# Swapping side chains on a minibinder for the tail tubular protein

The target is the tail tubular protein.

Target sequence: MANQIEICNAALSQLGADSNITSIDPPDGSQYSEQCAAYYPMALRYLLEQFNWSFAQSRYKPPQYVELDRTMYPWSYGYSLPSDCMCVVGLHCTGGQPWQTTLPYEIEYRESENTIFLLTDVKDAVIVYTRYVNNPQMFPGYFTEALVMRLAAYLAGALVKNQTADKYLKYAEDALSKAKTRDAKKSAHQHPKYLAAQLRARFV

Starting binder: SSELEDLYDDLQDFFMEMVDDFEENKSRKKLPEFRRRMRRFARKAASLGNNMTDDEKYALEDYYYLAEAFEVFEEIMAAH

Every structure and outcome described here is a computed prediction that no measurement has verified.

## D to K at position 62, F to L at position 73

The template, meaning the best design so far, is initially the starting binder. Its D62 rests against target P192, and its F73 grazes target L199. Do these swaps weaken the interaction?

No, the predicted interaction is essentially unaffected, and the template stays. K62 meets target H191 and P192, while L73 still grazes L199. Binder F15 and M16 reach target L195, and binder Y58 hydrogen-bonds to target H191, but these extra contacts bring no evident benefit.

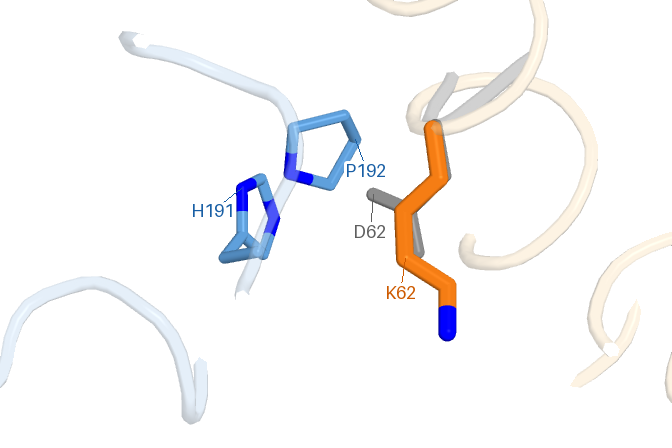
D to K at position 62 near target H191 and P192, with the old binder laid onto the new pose (old side chain gray, new one orange, target residues blue). Only one of the repeated predictions is pictured each time, with dashes for its possible hydrogen bonds; the text counts only contacts that most of the models share.

## V to Y at position 19, D to Y at position 62

Binder V19 lies against target L199 and F203, and binder D62 against target P192. Does the double tyrosine variant bind more tightly than the template?

No, predicted binding is weaker, and the design has no reliable placement on the target. A bulky ring may not fit where valine sits, although either swap could be responsible.

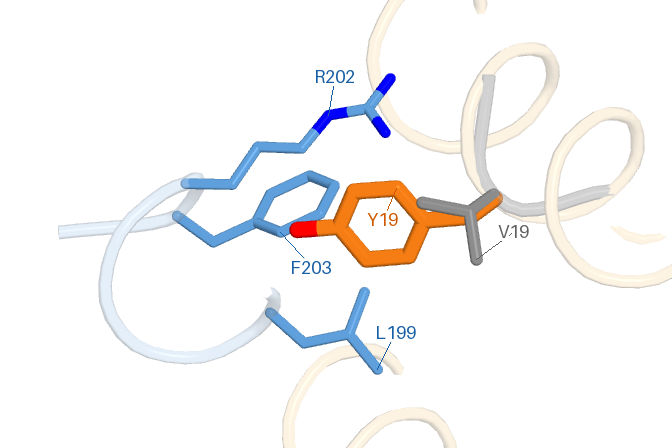
V to Y at position 19, laid onto the earlier pose beside target L199, R202 and F203.

## E to K at position 23, A to R at position 42, V to K at position 72

Binder E23 forms a salt bridge with target R202 and touches F203. Binder V72 contacts target A196 and R200, while binder A42 has no steady partner. How would binding shift with these swaps?

It would likely weaken. The model cannot settle on a pose. One plausible cause is that K72 puts a positive charge beside target R200, where valine offers a small nonpolar surface.

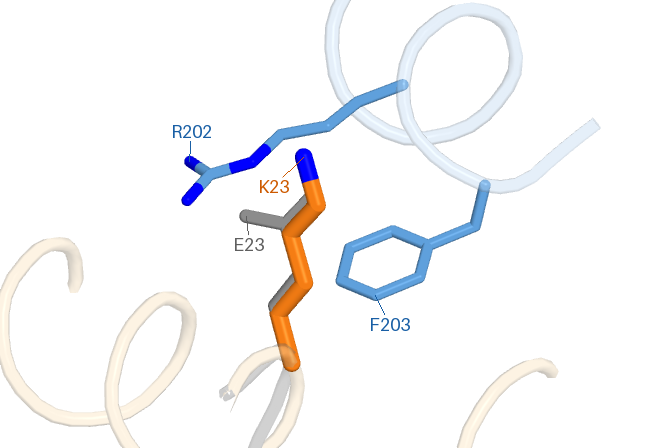
E to K at position 23, laid onto the earlier pose beside target R202 and F203.

## Q to F at position 12, E to K at position 23

Binder Q12 hydrogen-bonds to the backbone of target Q190, and binder E23 pairs with target R202 and touches F203. Tighter or looser binding after these swaps?

Much tighter, the model predicts, and this design becomes the template. The pose shifts, and F12 nestles among target A184, K185, A188 and L195. K23 hydrogen-bonds to the backbone of target R202 and still touches F203. Binder D13 gains a salt bridge with target K185, and binder M16 reaches target F51 and K180. Some contacts disappear, including the salt bridge from binder D20 to target R202.

Burying an aromatic ring against small alanines and a leucine plausibly drives the gain, but the two swaps arrive together and share the credit.

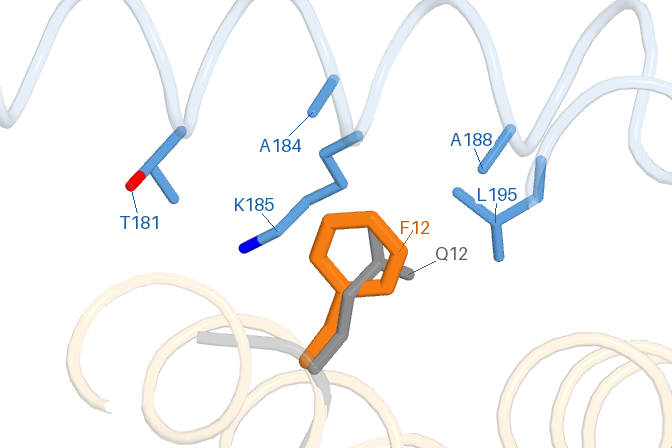
Q to F at position 12 among target T181, A184, K185, A188 and L195, with the old binder laid onto the new pose.

## D to E at position 9, F to D at position 12, F to Y at position 22

Binder D9 forms a salt bridge with target K185, binder F12 covers the patch around target A184, and binder F22 touches target F203. Do these swaps weaken the interaction?

Yes, the predicted interaction weakens sharply, and no dependable pose emerges. The swaps at 9 and 22 are conservative, so suspicion falls on D12, whose charge would be costly to bury in a largely nonpolar patch.

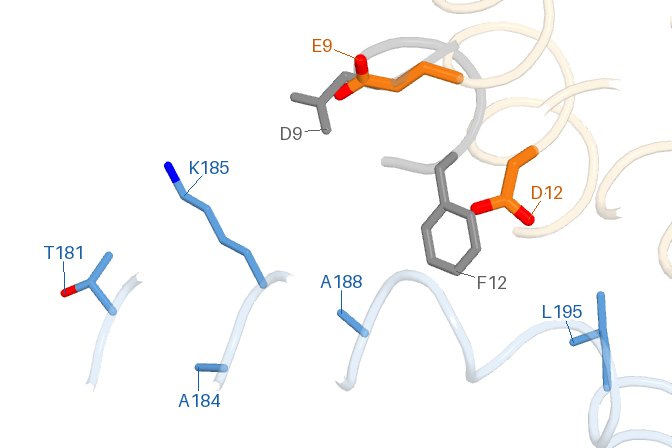
F to D at position 12 and D to E at position 9, with target A184, K185, A188 and L195.

## F to Y at position 12, D to N at position 13, K to F at position 23

Binder F12 sits among target A184, K185, A188 and L195, and binder D13 pairs with that same K185. Binder K23 touches target F203 and the R202 backbone. Does this variant bind more tightly than the template?

No, modelled binding is far weaker, and the pose is uncertain. Y12 may bury an unpaired hydroxyl, N13 cannot form a salt bridge, and the F23 side chain cannot donate a hydrogen bond. Any of these could contribute.

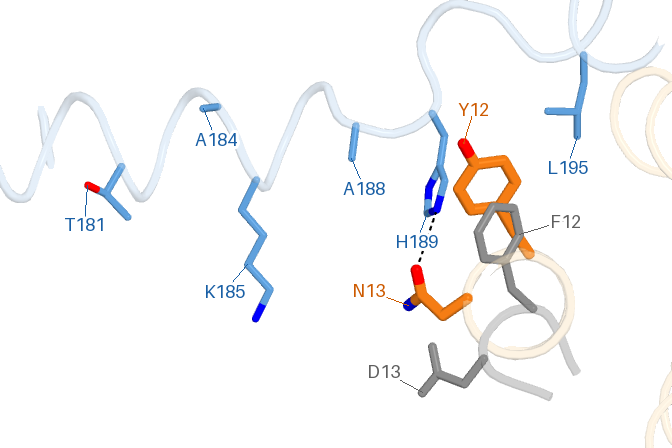
F to Y at position 12 and D to N at position 13, with target A184, K185, A188 and L195.

## Y to K at position 64, E to L at position 74

Y64 and E74, on the binder's third helix, make no lasting contact with the target. How would binding shift if the binder took on these swaps?

It would probably strengthen, and this design becomes the template. Neither new side chain steadily touches the target, so the contacts do not explain the gain.

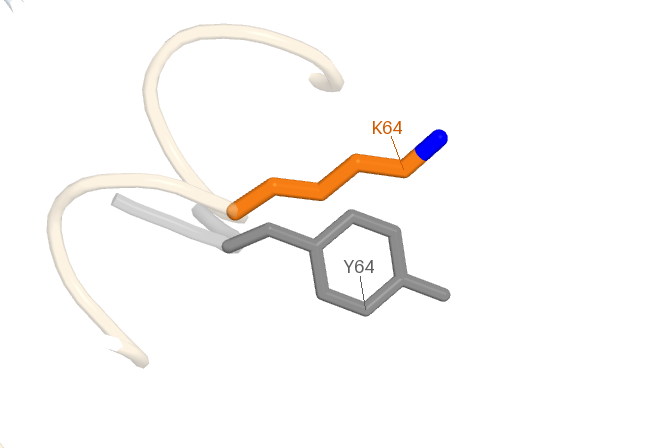
Y to K at position 64, with no target residue near enough to draw.

## M to G at position 16, E to K at position 75

Binder M16 lies across target F51, K180, T181 and A184, while binder E75 forms a salt bridge with target R200. Tighter or looser binding after these swaps?

Far looser in the prediction, with no trustworthy pose. Glycine removes the methionine's packing surface and tends to destabilize helices, while K75 would face a like charge. Both effects may matter.

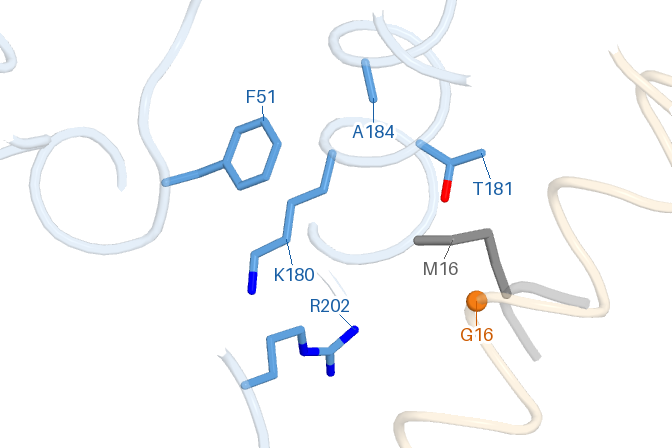
M to G at position 16, with target F51, K180, T181, A184 and R202.

## F to L at position 22, K to L at position 23

Binder F22 and K23 both lean on target F203, and the lysine also hydrogen-bonds to the backbone of target R202. Do two leucines weaken the interaction?

Yes, they weaken the predicted interaction. Both still touch F203, but the hydrogen bond is gone. Binder D20 gains salt bridges with target K180 and R202, which apparently cannot make up for losing that bond, the aromatic ring, or both.

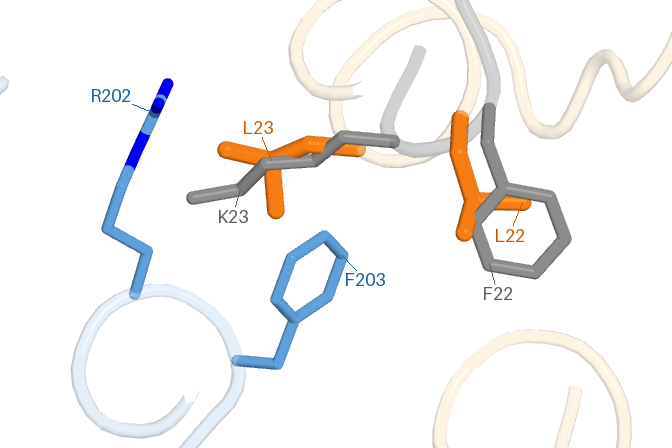
K to L at position 23 and F to L at position 22, beside target R202 and F203.

## V to A at position 19, E to L at position 75, I to L at position 76

Binder V19 and I76 both contact target L199 and F203. I76 also touches target R200, the salt-bridge partner of binder E75. Does this variant bind more tightly than the template?

No, computed binding is weaker. A19 only brushes its partners, L75 has no steady contact, and L76 keeps L199 and F203. Thinner packing and the missing salt bridge probably outweigh gains elsewhere, such as binder F15 reaching target L199.

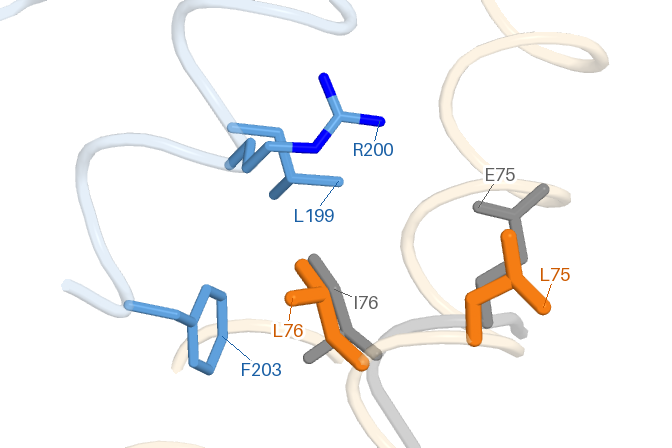
I to L at position 76 and E to L at position 75, beside target L199, R200 and F203.

## M to Q at position 38, A to R at position 42, D to K at position 62

M38 and A42, on the binder's second helix, have no regular target partners. In this template, binder D62 hydrogen-bonds to target H189. How would binding shift with these swaps?

It would probably strengthen, and this design becomes the template. K62 keeps the hydrogen bond and adds contact with target P192. Binder Y58 bonds to the backbone of target H189 and binder F15 meets target L199, although binder E24 comes near the like charge of target E173.

Lysine's longer reach may help. However, the same swap brings no gain in the first design, with different companions, so the second-helix swaps may matter too.

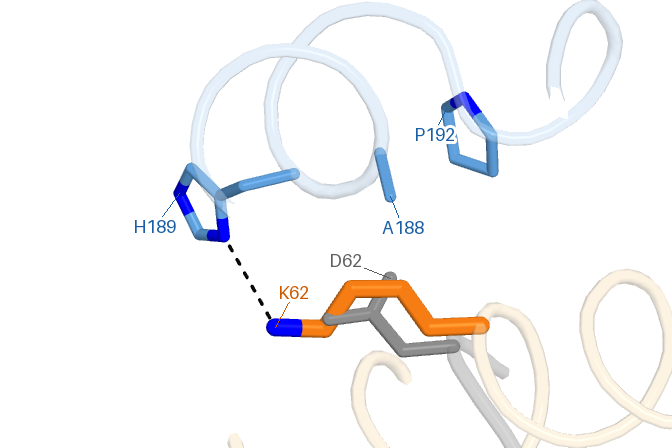
D to K at position 62, with target A188, H189 and P192.

## D to Y at position 20, K to N at position 23

Binder D20 only skims target S177 and K180, while binder K23 engages target F203 and the R202 backbone. Tighter or looser binding after these swaps?

Much looser, by prediction. Y20 contacts target F51, T181, A184, L199 and R202, but the pose shifts and N23 has no steady partner. Binder F12 trades target A184 and L195 for H189, and binder M16 trades target F51 for K185. The tyrosine seems to win its contacts by displacing more useful ones.

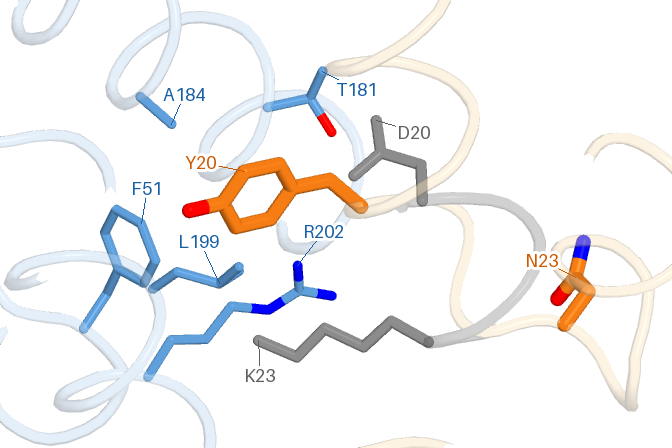
D to Y at position 20 and K to N at position 23 near target F51, T181, A184, L199 and R202, with the old binder laid onto the new pose.

## D to I at position 9, E to N at position 75, I to V at position 76

Binder D9 now just grazes target K185, binder E75 pairs with target R200, and binder I76 touches target F203. Do these swaps weaken the interaction?

Yes, the modelled interaction weakens greatly, leaving the binder's placement unresolved. Neutral N75 and smaller V76 may together loosen the end of the third helix from the target, though an effect of I9 cannot be excluded.

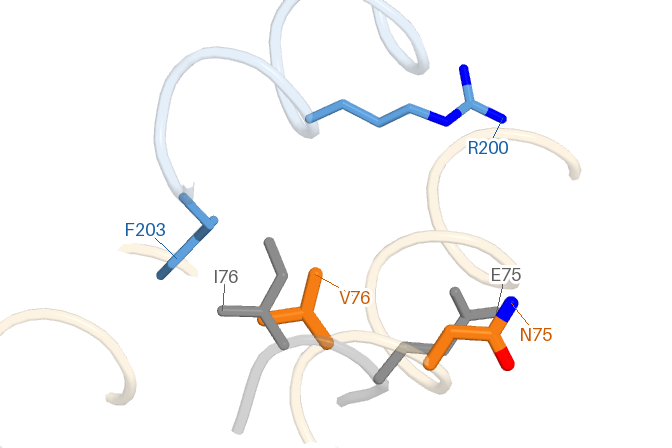
I to V at position 76 and E to N at position 75, beside target R200 and F203.

## D to N at position 13, M to D at position 16

Binder D13 forms a salt bridge with target K185, and binder M16 spans target F51, K180, T181 and A184. Does this variant bind more tightly than the template?

No, binding is expected to be far weaker, and no clear pose forms. N13 gives up the charge pairing. D16, despite the nearby target lysine, is probably too short and polar to replace methionine against F51.

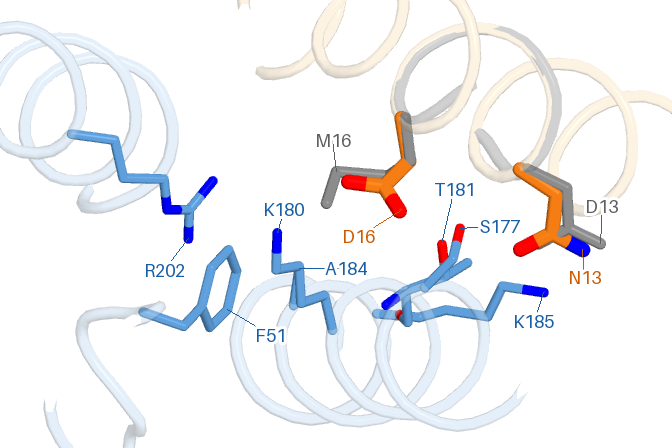
M to D at position 16 and D to N at position 13, laid onto the earlier pose near target F51, K180, T181, A184 and K185.

## L to V at position 66, E to D at position 75

Binder L66 rests on target L195, and binder E75 pairs with target R200. How would binding shift with these shorter side chains?

It would likely weaken a great deal. V66 still touches L195, but D75 loses steady contact with the target. Binder M16 also loses target K180, while binder E24 moves clear of target E173. Aspartate seems too short to reach R200, and valine's poorer fit to a helix may add to the cost.

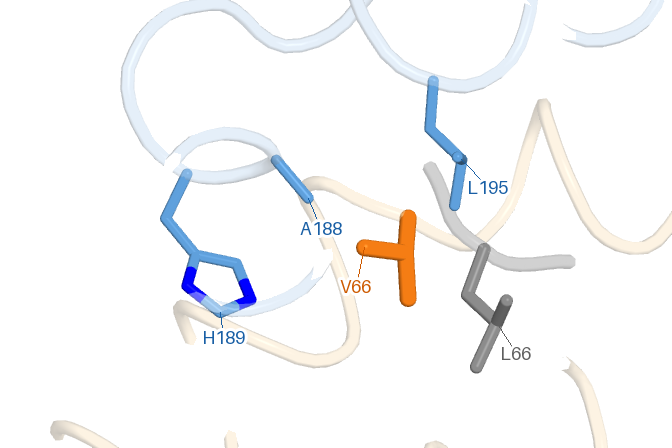
L to V at position 66, with target A188, H189 and L195.

## M to K at position 16, E to Q at position 75

Binder M16 occupies the surface between target F51, K180, T181 and A184, and binder E75 pairs with target R200. Tighter or looser binding after these swaps?

Far looser, according to the model, which finds no convincing pose. Both swaps roughly preserve length, pointing to charge as the cause: K16 may repel target K180, and Q75 cannot form the salt bridge.

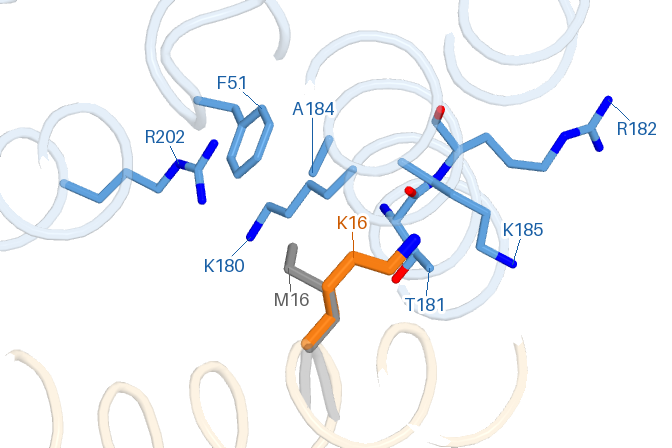
M to K at position 16, laid onto the earlier pose near target F51, K180, T181 and A184.

## E to Q at position 68, E to I at position 75

Binder E68 lies against target A196, and binder E75 again pairs with target R200. Does replacing both glutamates weaken the interaction?

Yes, the predicted interaction is much weaker, and the pose is in doubt. Isoleucine cannot pair with arginine, which likely contributes, but the effect of Q68 cannot be separated out.

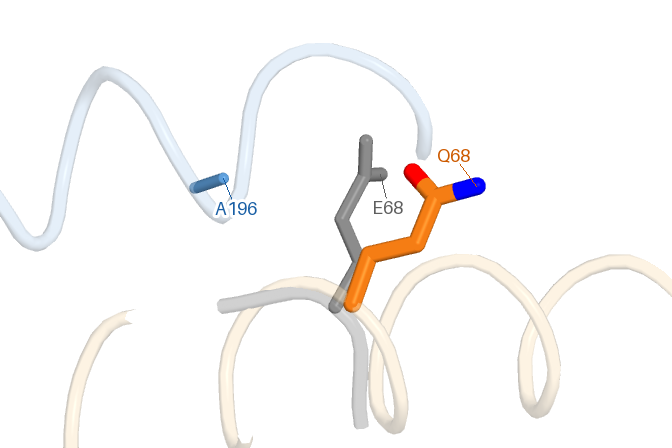
E to Q at position 68, beside target A196.

## The resulting binder

The best design overall is the template that emerges from the swaps at 38, 42 and 62, and it is predicted to bind far better than the start. It carries Q to F at position 12, E to K at position 23, M to Q at position 38, A to R at position 42, D to K at position 62, Y to K at position 64 and E to L at position 74.

Final binder: SSELEDLYDDLFDFFMEMVDDFKENKSRKKLPEFRRRQRRFRRKAASLGNNMTDDEKYALEKYKYLAEAFEVFLEIMAAH

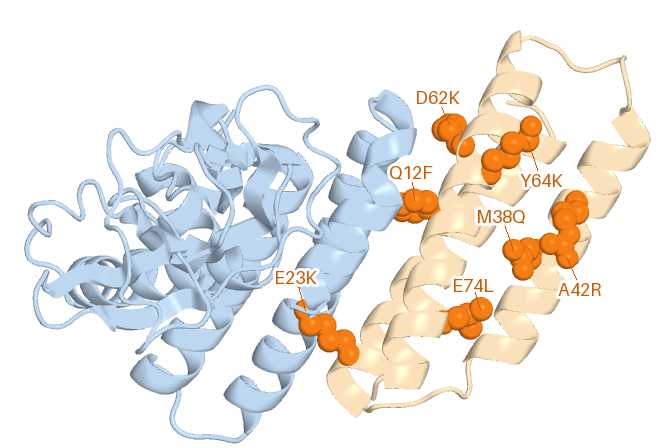
The whole final complex, with the target pale blue, the binder pale orange and side chains that differ from the start as orange spheres.

## What this target wants from a binder

Every design combines swaps, so preferences at single positions are inferences.

On the binder's first helix, the predictions favor phenylalanine at 12 against target A184, A188 and L195, and a long nonpolar side chain at 16 against target F51. An acid at 13 pairs with target K185. Valine at 19 and phenylalanine at 22 cover target F203, while lysine at 23 reaches the backbone of target R202.

On the third helix, they favor glutamate at 75, with both the charge and the length to reach target R200; every design replacing it fares worse. Nonpolar residues at 66, 69, 72 and 76 follow the target helix from L195 to F203, and binder Y58, K62 and Y65 meet the target stretch from H189 to K193.

The predictions disfavor charge at binder positions 12, 16 and 72, a hydroxyl on the ring at 12, glycine at 16, tyrosine at 19 or 20, and smaller side chains at 19, 66 or 76. They also discourage adding contacts at the expense of those made by binder F12 and M16.